Antibody variants against 4-hydroxy-4-methyl-2-oxoglutarate aldolase

The target is 4-hydroxy-4-methyl-2-oxoglutarate aldolase: MPPATADLCDAHSDVVKVCQTLFRSFGQVAAFHGPIRTLSVLDDNALVRQTLERPGQGAVLVVNGGGSLKRALVGDNLAKLAIDNGWAGIVVHGAVRDTAVINTMNVGVKALGTVPLRADRDAIGEIDIPTAFGGVIFTPGDWLYADEDGLIVSPHRLHD

The starting antibody Fv, with its heavy chain (HC) and light chain (LC) each numbered sequentially: VH: QVQLQQSGPRLVRPSQTLSLTCAISGDSVSRRLGNWSWIRQSPSRGLEWLGRTRLGSKWFNDYAVSVKSRITVNPDTSRNQFTLQLNSVTPEDTALYYCARPLKVGGVYYGSVFGYWGQGTLVTVSS VL: QSALTQPASVSGSPGQSITISCTGTSSDVGRMNRLNWYQQHPDKAPKVLLYEVSIRLSGVSSRFSGSKSGNTASLTISGLQAEDQADYHCSSWGPYGTLVFGGGTKLTVL

This is the structural model for those sequences.
């Protein structure tokens, strides 16, 4: 198991970057980590679904919704896809829904908040480009570690 | 249909600044989620990604470590183009320079994949 | 210096299958999940063949296929044809938002 994010920061202060976004956590998995994959979308979750339908291979999906709380980018069906296809977790710069159901599932989801309105399904967005929020750049293939104390990124794996 | 048309000098003296322009038609440099790169190719080093400018919440730049102290990539929204400036050039900067944009499939842009390339500009650095 | 290693050259006869490898470091496993392949004929810009390891761009022959094992991706060309003679490049993300290309592989069709 990887060390806590606080311990990783103590040991690797020269390379870690701490995301300063105040997340809410959903699902039964409080701590998760993995290589990053990124999406940039605008109130549209078809690309989020398409991505989660592919094998995650232990990756963390970072969905930059621009901080919009207008529509939910992830609900219980997409959280189930993350589990079924081997994703380590989902980080959403935006909103989620169906959280009563998600909170019963063995999945890790961080988001800005909740909204009951579903996203558009036009499949418009950008895959695997570095994206920024919380004072941090999330780069595809870099590493993300998250737990109850926060979320950090690193250009390489920090755990054995 | 997106087209990328390059312009700029083909001969630059050592220690000077290499400047190239990439004009865009069929797309906008300021498109939300826009991503605009420069890549060069030489016989000794092959293809090298140099850097990009991209529009997220603001304009961001990402640069290859080998050139990041010398490179600037800027959008020019009024002319719908973007530029490369590479300072303090040496003969090792002699290369074929391309501008490029991500592959688009349907409505999706694939940020690590260059689907559209300029025609290339061979730049020679010599005295 | 490239973080992606390709053989400098590969050759084959018409009708044969050949494979071109692209190897990252052990720390590149996540990046190798998003590896891309380009074909480049002389005096032309590279063209995308495959993206995301194995997805063929529309219009690319099914003779081109891609796979990955660990930190090594492979491009396989079956039924080799004379027009396949070209340079082949792999690419992926590098650290800190950079992009990297392999050194390139010259394919000669004998």

Every structure and every change in binding here comes from computation, and none has been measured.

1. LC Glu52 forms salt bridges with target Arg37 and Arg54, while lying near the like-charged Asp128. Does the LC E52Q mutant hold onto the target as well as the starting design? No, it is predicted to hold on far less well. It has no reliable modelled placement, so its contacts are unknown. Glutamine keeps the size but drops the charge, which suggests that attraction to the arginines matters.

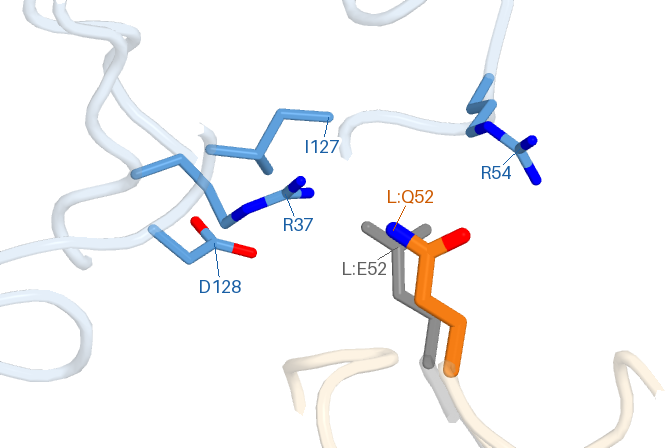
LC E52Q near target Arg37, Arg54 and Asp128, with the old side chain gray, the new one orange and target residues blue. The close-ups each come from a single predicted structure, whose polar contacts are dashed; the text goes by what most predictions agree on, which may be fewer bonds.

2. LC Trp93 hydrogen-bonds to the backbone of target Asp128 and rests against Asp128, Pro130 and Pro140, while LC Tyr96 lies on target Pro155. What does LC W93R/Y96S do to affinity? It lowers predicted affinity sharply. No dependable complex emerges. Stripping two aromatic rings from a proline-rich surface probably costs packing, though the swaps cannot be judged separately.

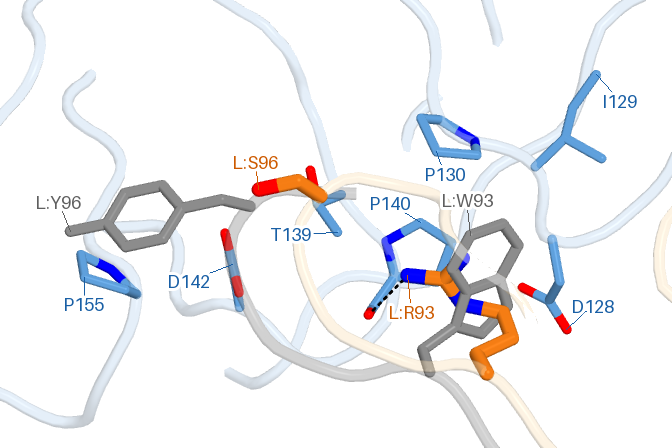
LC W93R/Y96S with target Asp128, Pro130, Pro140 and Pro155.

3. HC Leu33 sits against target Glu126. Does HC L33F raise binding? It does, by a large predicted margin. Phe33 keeps that contact and also reaches target Ser40 and Gly125, so its broad ring probably covers the patch more fully. This mutant becomes the best design so far.

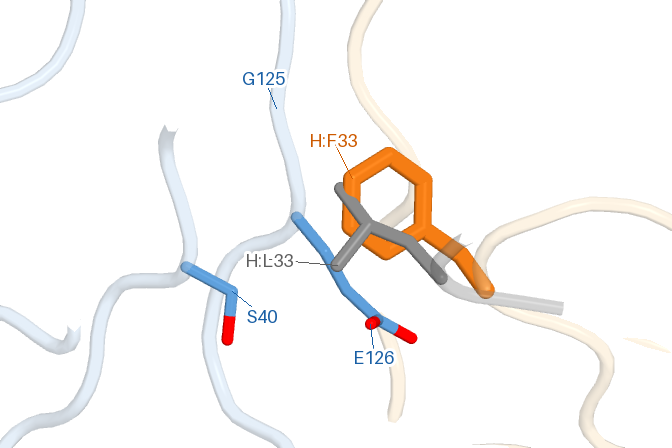
HC L33F with target Ser40, Gly125 and Glu126.

4. HC Arg32 grazes target Val41 and Leu42. LC Arg34 packs against target Arg37 and Asp128, close to the positive charges of Arg37 and Arg54. Is HC R32K/LC R34Y a good or a bad idea for binding? A bad one, as predicted binding drops. HC Lys32 just brushes Leu42, while LC Tyr34 hydrogen-bonds to the backbone of target Ile36 and meets Asp128 and Pro140. LC Asn33 loses its hydrogen bond to target Gln57, which may contribute, but neither swap can be singled out.

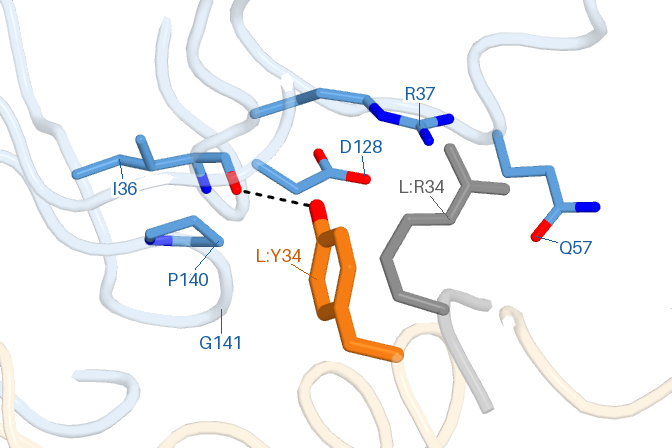
LC R34Y with target Ile36, Arg37, Gln57 and Asp128.

5. HC Phe33 covers target Ser40, Gly125 and Glu126, and LC Gly97 lightly touches target Pro130 and Thr139. Does HC F33L/LC G97R do anything to binding? Yes, it greatly weakens predicted binding. The mutant cannot be placed on the target with confidence. Undoing the helpful phenylalanine swap could account for much of the loss, leaving the arginine's share uncertain.

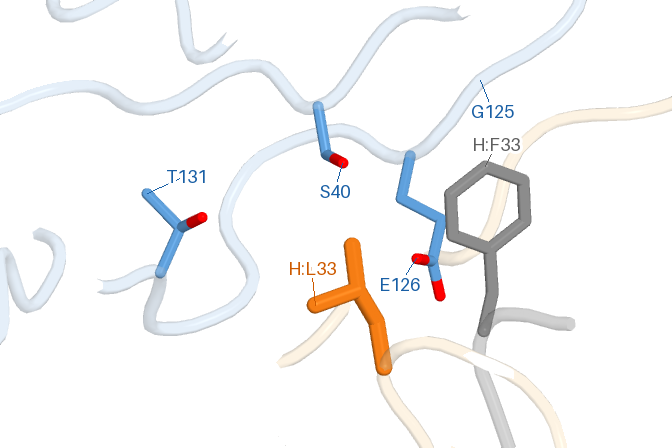
HC F33L with target Ser40, Gly125 and Glu126.

6. LC G97L changes only that glycine beside target Pro130 and Thr139. What outcome would you anticipate? The prediction is a steep decline. Again there is no trustworthy complex to inspect. Both mutants with a large side chain here fare poorly, suggesting that space is tight or that the loop needs glycine's backbone flexibility.

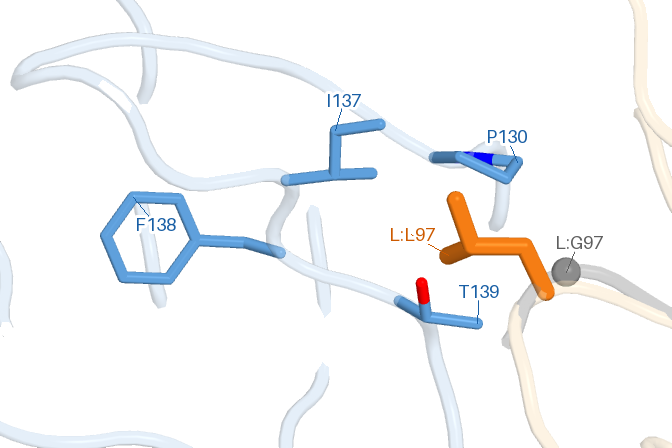
LC G97L, laid onto the earlier design's pose, with target Pro130, Ile137 and Thr139.

7. HC Arg32 still skims target Val41 and Leu42, and LC Arg34 lies against target Arg37 and Asp128. Does the HC R32Y/LC R34H mutant hold on as well as the best design so far? No, its predicted hold is weaker. HC Tyr32 settles against Leu42, but LC His34 scarcely reaches target Asp128, Pro140 and Gly141. LC Arg31 also loses its contact with Gly141 and its salt bridge to target Asp142. These losses may outweigh the new packing, though either swap could be responsible.

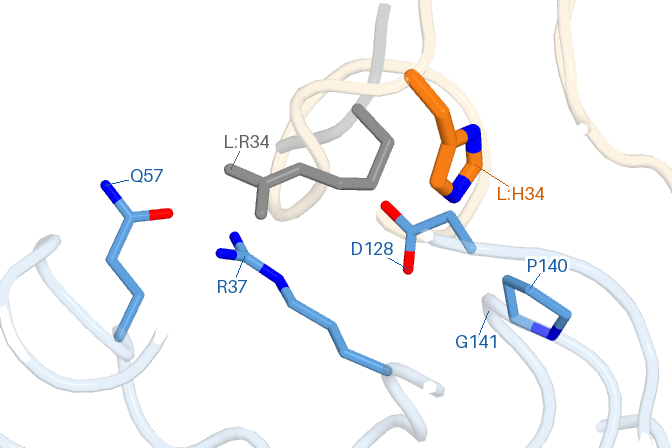
LC R34H with target Arg37, Asp128, Pro140 and Gly141.

8. LC Gly30 makes only glancing contact with target Pro35. What does LC G30D do to affinity? It raises predicted affinity. Asp30 packs against Pro35, LC Trp93 gains a hydrogen bond to target Asp128, and the backbone of LC Tyr96 gains one to target Asp142, although HC Arg54 loses contacts with target Ile129 and Pro130. The added side chain may help seat the light chain. This mutant is now the best design so far.

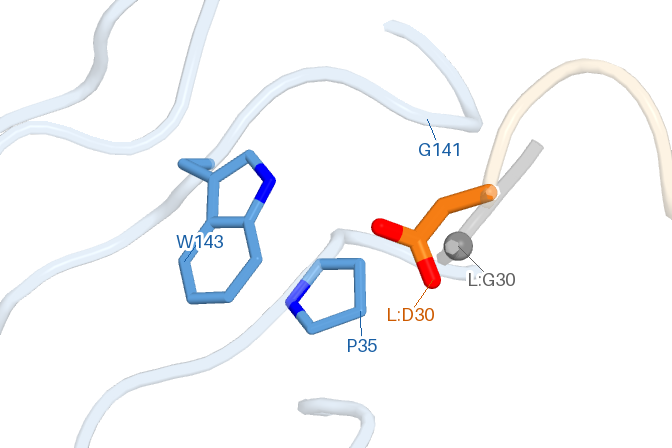
LC G30D with target Pro35, Gly141 and Trp143.

9. HC Phe33 now spans target Ser40, Val41, Gly125 and Glu126, while LC Gly94 brushes target Thr139 and Asp142. Does HC F33I/LC G94Y raise binding? It doesn't; it lowers predicted binding. HC Ile33 keeps only Gly125 and Glu126, LC Tyr94 hardly touches Thr139, and HC Gly107 loses its backbone hydrogen bond to Gly125. A need for a ring at HC position 33 would fit the leucine results, but the LC swap may also contribute.

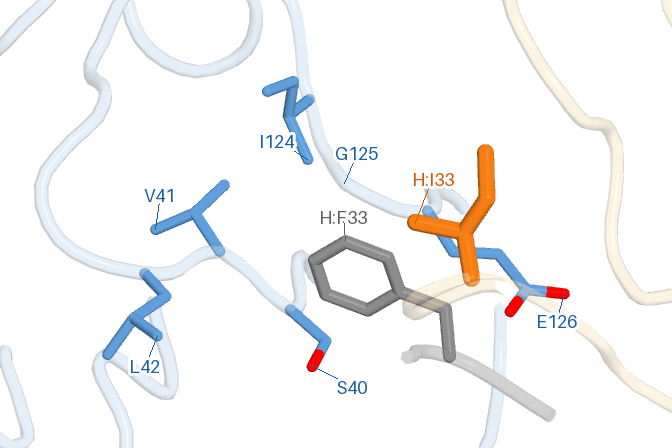
HC F33I with target Ser40, Val41, Gly125 and Glu126.

10. LC Arg34 now forms a salt bridge with target Asp128, still near target Arg37 and Arg54. Is LC R34F a good or a bad idea for binding? Neither, really, as predicted binding holds steady. Phe34 lies against target Arg37, Asp128 and Pro140. LC Asp30 gains a hydrogen bond to target Trp143, while HC Ser112 and LC Trp93 lose theirs to Asp128. Added packing and relief from the arginines plausibly offset the lost polar contacts. The best design so far is unchanged.

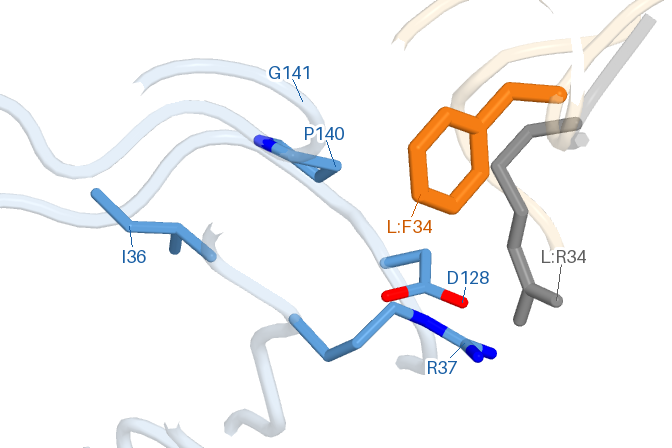
LC R34F with target Arg37, Asp128 and Pro140.

11. LC Arg34 pairs with target Asp128, and LC Trp93 hydrogen-bonds to the same residue while covering target Ile129, Pro130, Thr139 and Pro140. Does LC R34F/W93Y do anything to binding? Not really, it is predicted to be neutral. Phe34 packs much as in the previous mutant. Tyr93 bonds to the Asp128 backbone and keeps most of tryptophan's contacts, so another aromatic ring seems able to serve here. The pair is not carried forward.

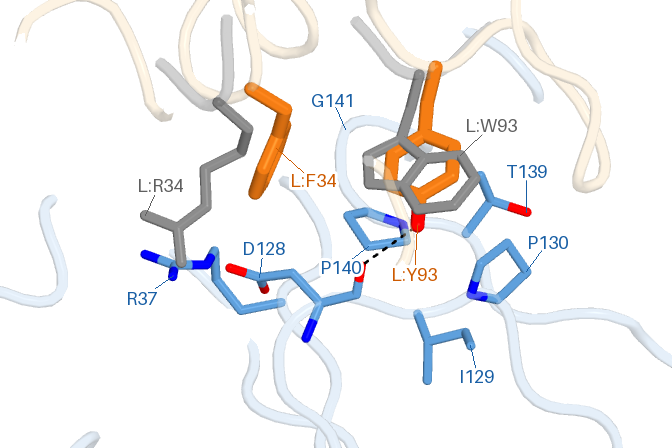
LC R34F/W93Y with target Arg37, Asp128, Pro130 and Pro140.

12. HC Val108 nestles against target Leu47 and Ile127, and LC Asp30 against target Pro35. What would you anticipate from HC V108L/LC D30E? A decline is predicted. Both longer side chains keep their partners, with HC Leu108 adding target Glu126 and LC Glu30 adding target Trp143. However, HC Ser112 and LC Trp93 lose hydrogen bonds to target Asp128, and LC Pro95 leaves target Pro155. Extra length at either position may disturb the surrounding fit.

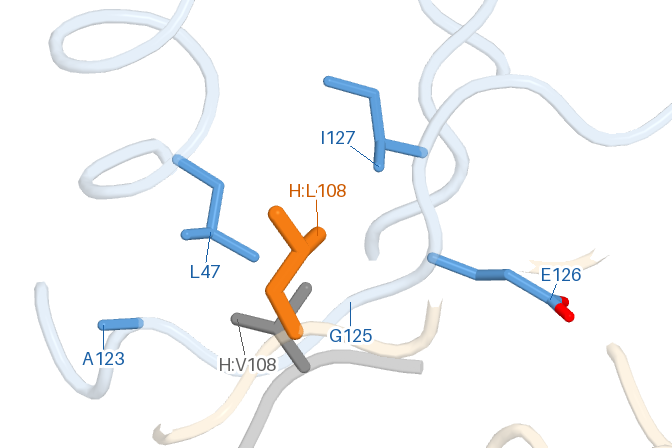
HC V108L with target Leu47, Glu126 and Ile127.

13. HC Phe33 rests on target Ser40, Val41, Gly125 and Glu126, and LC Arg34 has its salt bridge to target Asp128. Does the HC F33Y/LC R34N mutant hold on as well as before? Yes, it is predicted to hold about as well. HC Tyr33 keeps the patch apart from Val41, and LC Asn34 touches Asp128 without a charge. The ring appears to be what counts at HC position 33, and the salt bridge seems dispensable, though opposing effects could cancel. Neither swap is kept.

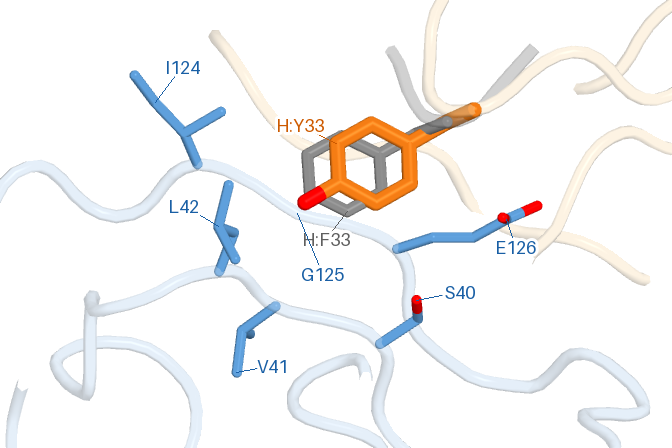
HC F33Y with target Ser40, Val41, Gly125 and Glu126.

14. HC Gly107 shares a backbone hydrogen bond with target Gly125. Does HC G107F raise binding? It doesn't; predicted binding is flat. Phe107 gives up that bond and leans on target Ile124, apparently an even trade. Glycine stays in the best design so far.

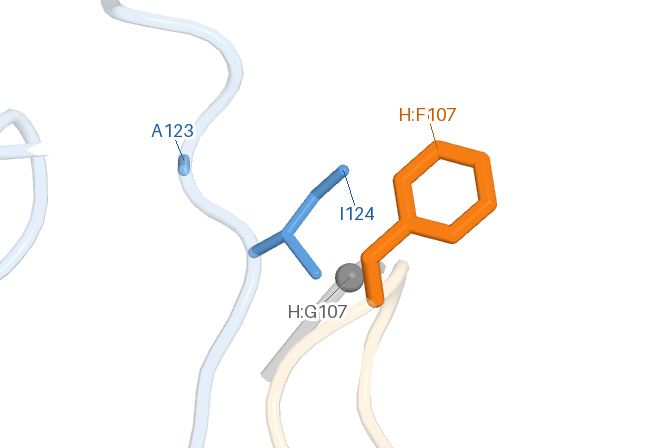
HC G107F with target Ala123 and Ile124.

15. HC Asn35 touches target Ile129, and LC Arg34 pairs with target Asp128. Is HC N35S/LC R34F a good or a bad idea for binding? A good one, as predicted affinity rises. LC Phe34 again meets target Arg37, Asp128 and Pro140. HC Ser35 only grazes target Glu126, but the backbone of neighbouring HC Gly34 now hydrogen-bonds to that glutamate. Since LC R34F alone is neutral, the serine seems to make the difference in this pairing, perhaps by letting its loop settle closer. Both swaps join the best design so far.

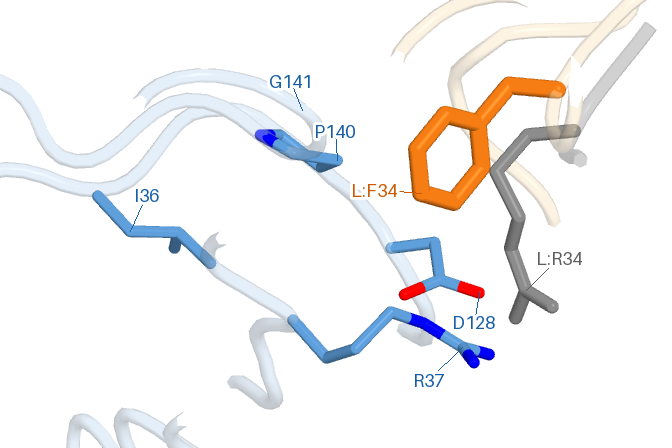
LC R34F with target Ile36, Arg37, Asp128 and Pro140.

16. HC Val108 sits on the hydrophobic side chains of target Leu47 and Ile127. Does HC V108E do anything to binding? Yes, it weakens predicted binding severely. Glu108 touches the same residues, but HC Gly107 and Tyr109 lose their backbone hydrogen bonds to target Gly125, and HC Gly34 loses its bond to target Glu126. Burying a charge on this nonpolar patch is probably costly and may unsettle the backbone pairing. Valine stays.

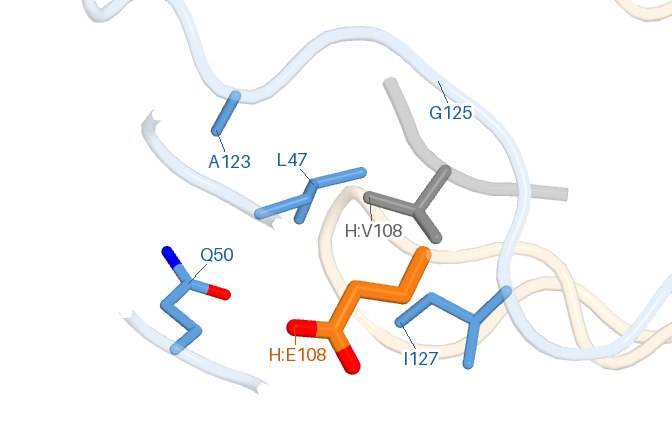
HC V108E with target Leu47, Gly125 and Ile127.

The best design overall carries HC L33F/N35S and LC G30D/R34F, and is predicted to bind far better than the start, with a confidently modelled interface: VH: QVQLQQSGPRLVRPSQTLSLTCAISGDSVSRRFGSWSWIRQSPSRGLEWLGRTRLGSKWFNDYAVSVKSRITVNPDTSRNQFTLQLNSVTPEDTALYYCARPLKVGGVYYGSVFGYWGQGTLVTVSS VL: QSALTQPASVSGSPGQSITISCTGTSSDVDRMNFLNWYQQHPDKAPKVLLYEVSIRLSGVSSRFSGSKSGNTASLTISGLQAEDQADYHCSSWGPYGTLVFGGGTKLTVL

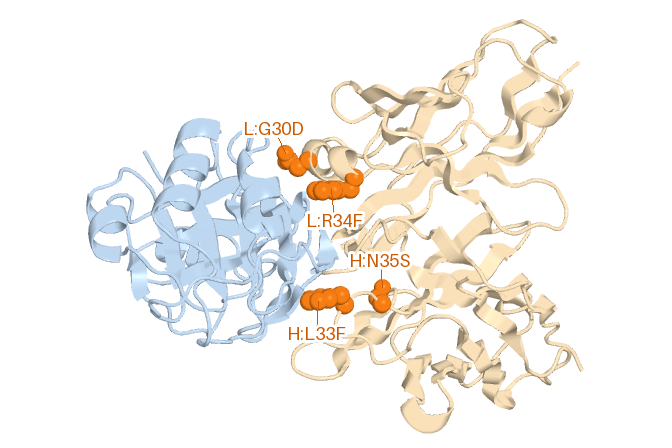
The whole final complex, with the target pale blue, the binder pale orange and the side chains of HC L33F/N35S and LC G30D/R34F as orange spheres.

On the heavy chain, the predictions favor backbone pairing of HC Gly107 and Tyr109 with the target strand at Gly125 and Ile127, supported by a compact hydrophobic residue, HC Val108, on target Leu47 and Ile127. They also favor an aromatic ring at HC position 33, over target Ser40, Gly125 and Glu126, and a small serine at HC position 35, at least alongside LC Phe34.

On the light chain, they favor aspartate at position 30 beside target Pro35 and Trp143, and keeping aromatic rings at positions 93 and 96 against the target's prolines, with tryptophan or tyrosine serving at 93. LC position 34 needs no positive charge, and phenylalanine suits it about as well as arginine. LC Glu52 appears worth keeping, although its starting salt bridges are absent from the final model.

The predictions argue against a negative charge at HC position 108, bulk at LC position 97, neutralizing LC Glu52, and removing the ring at HC position 33 or both rings at LC positions 93 and 96.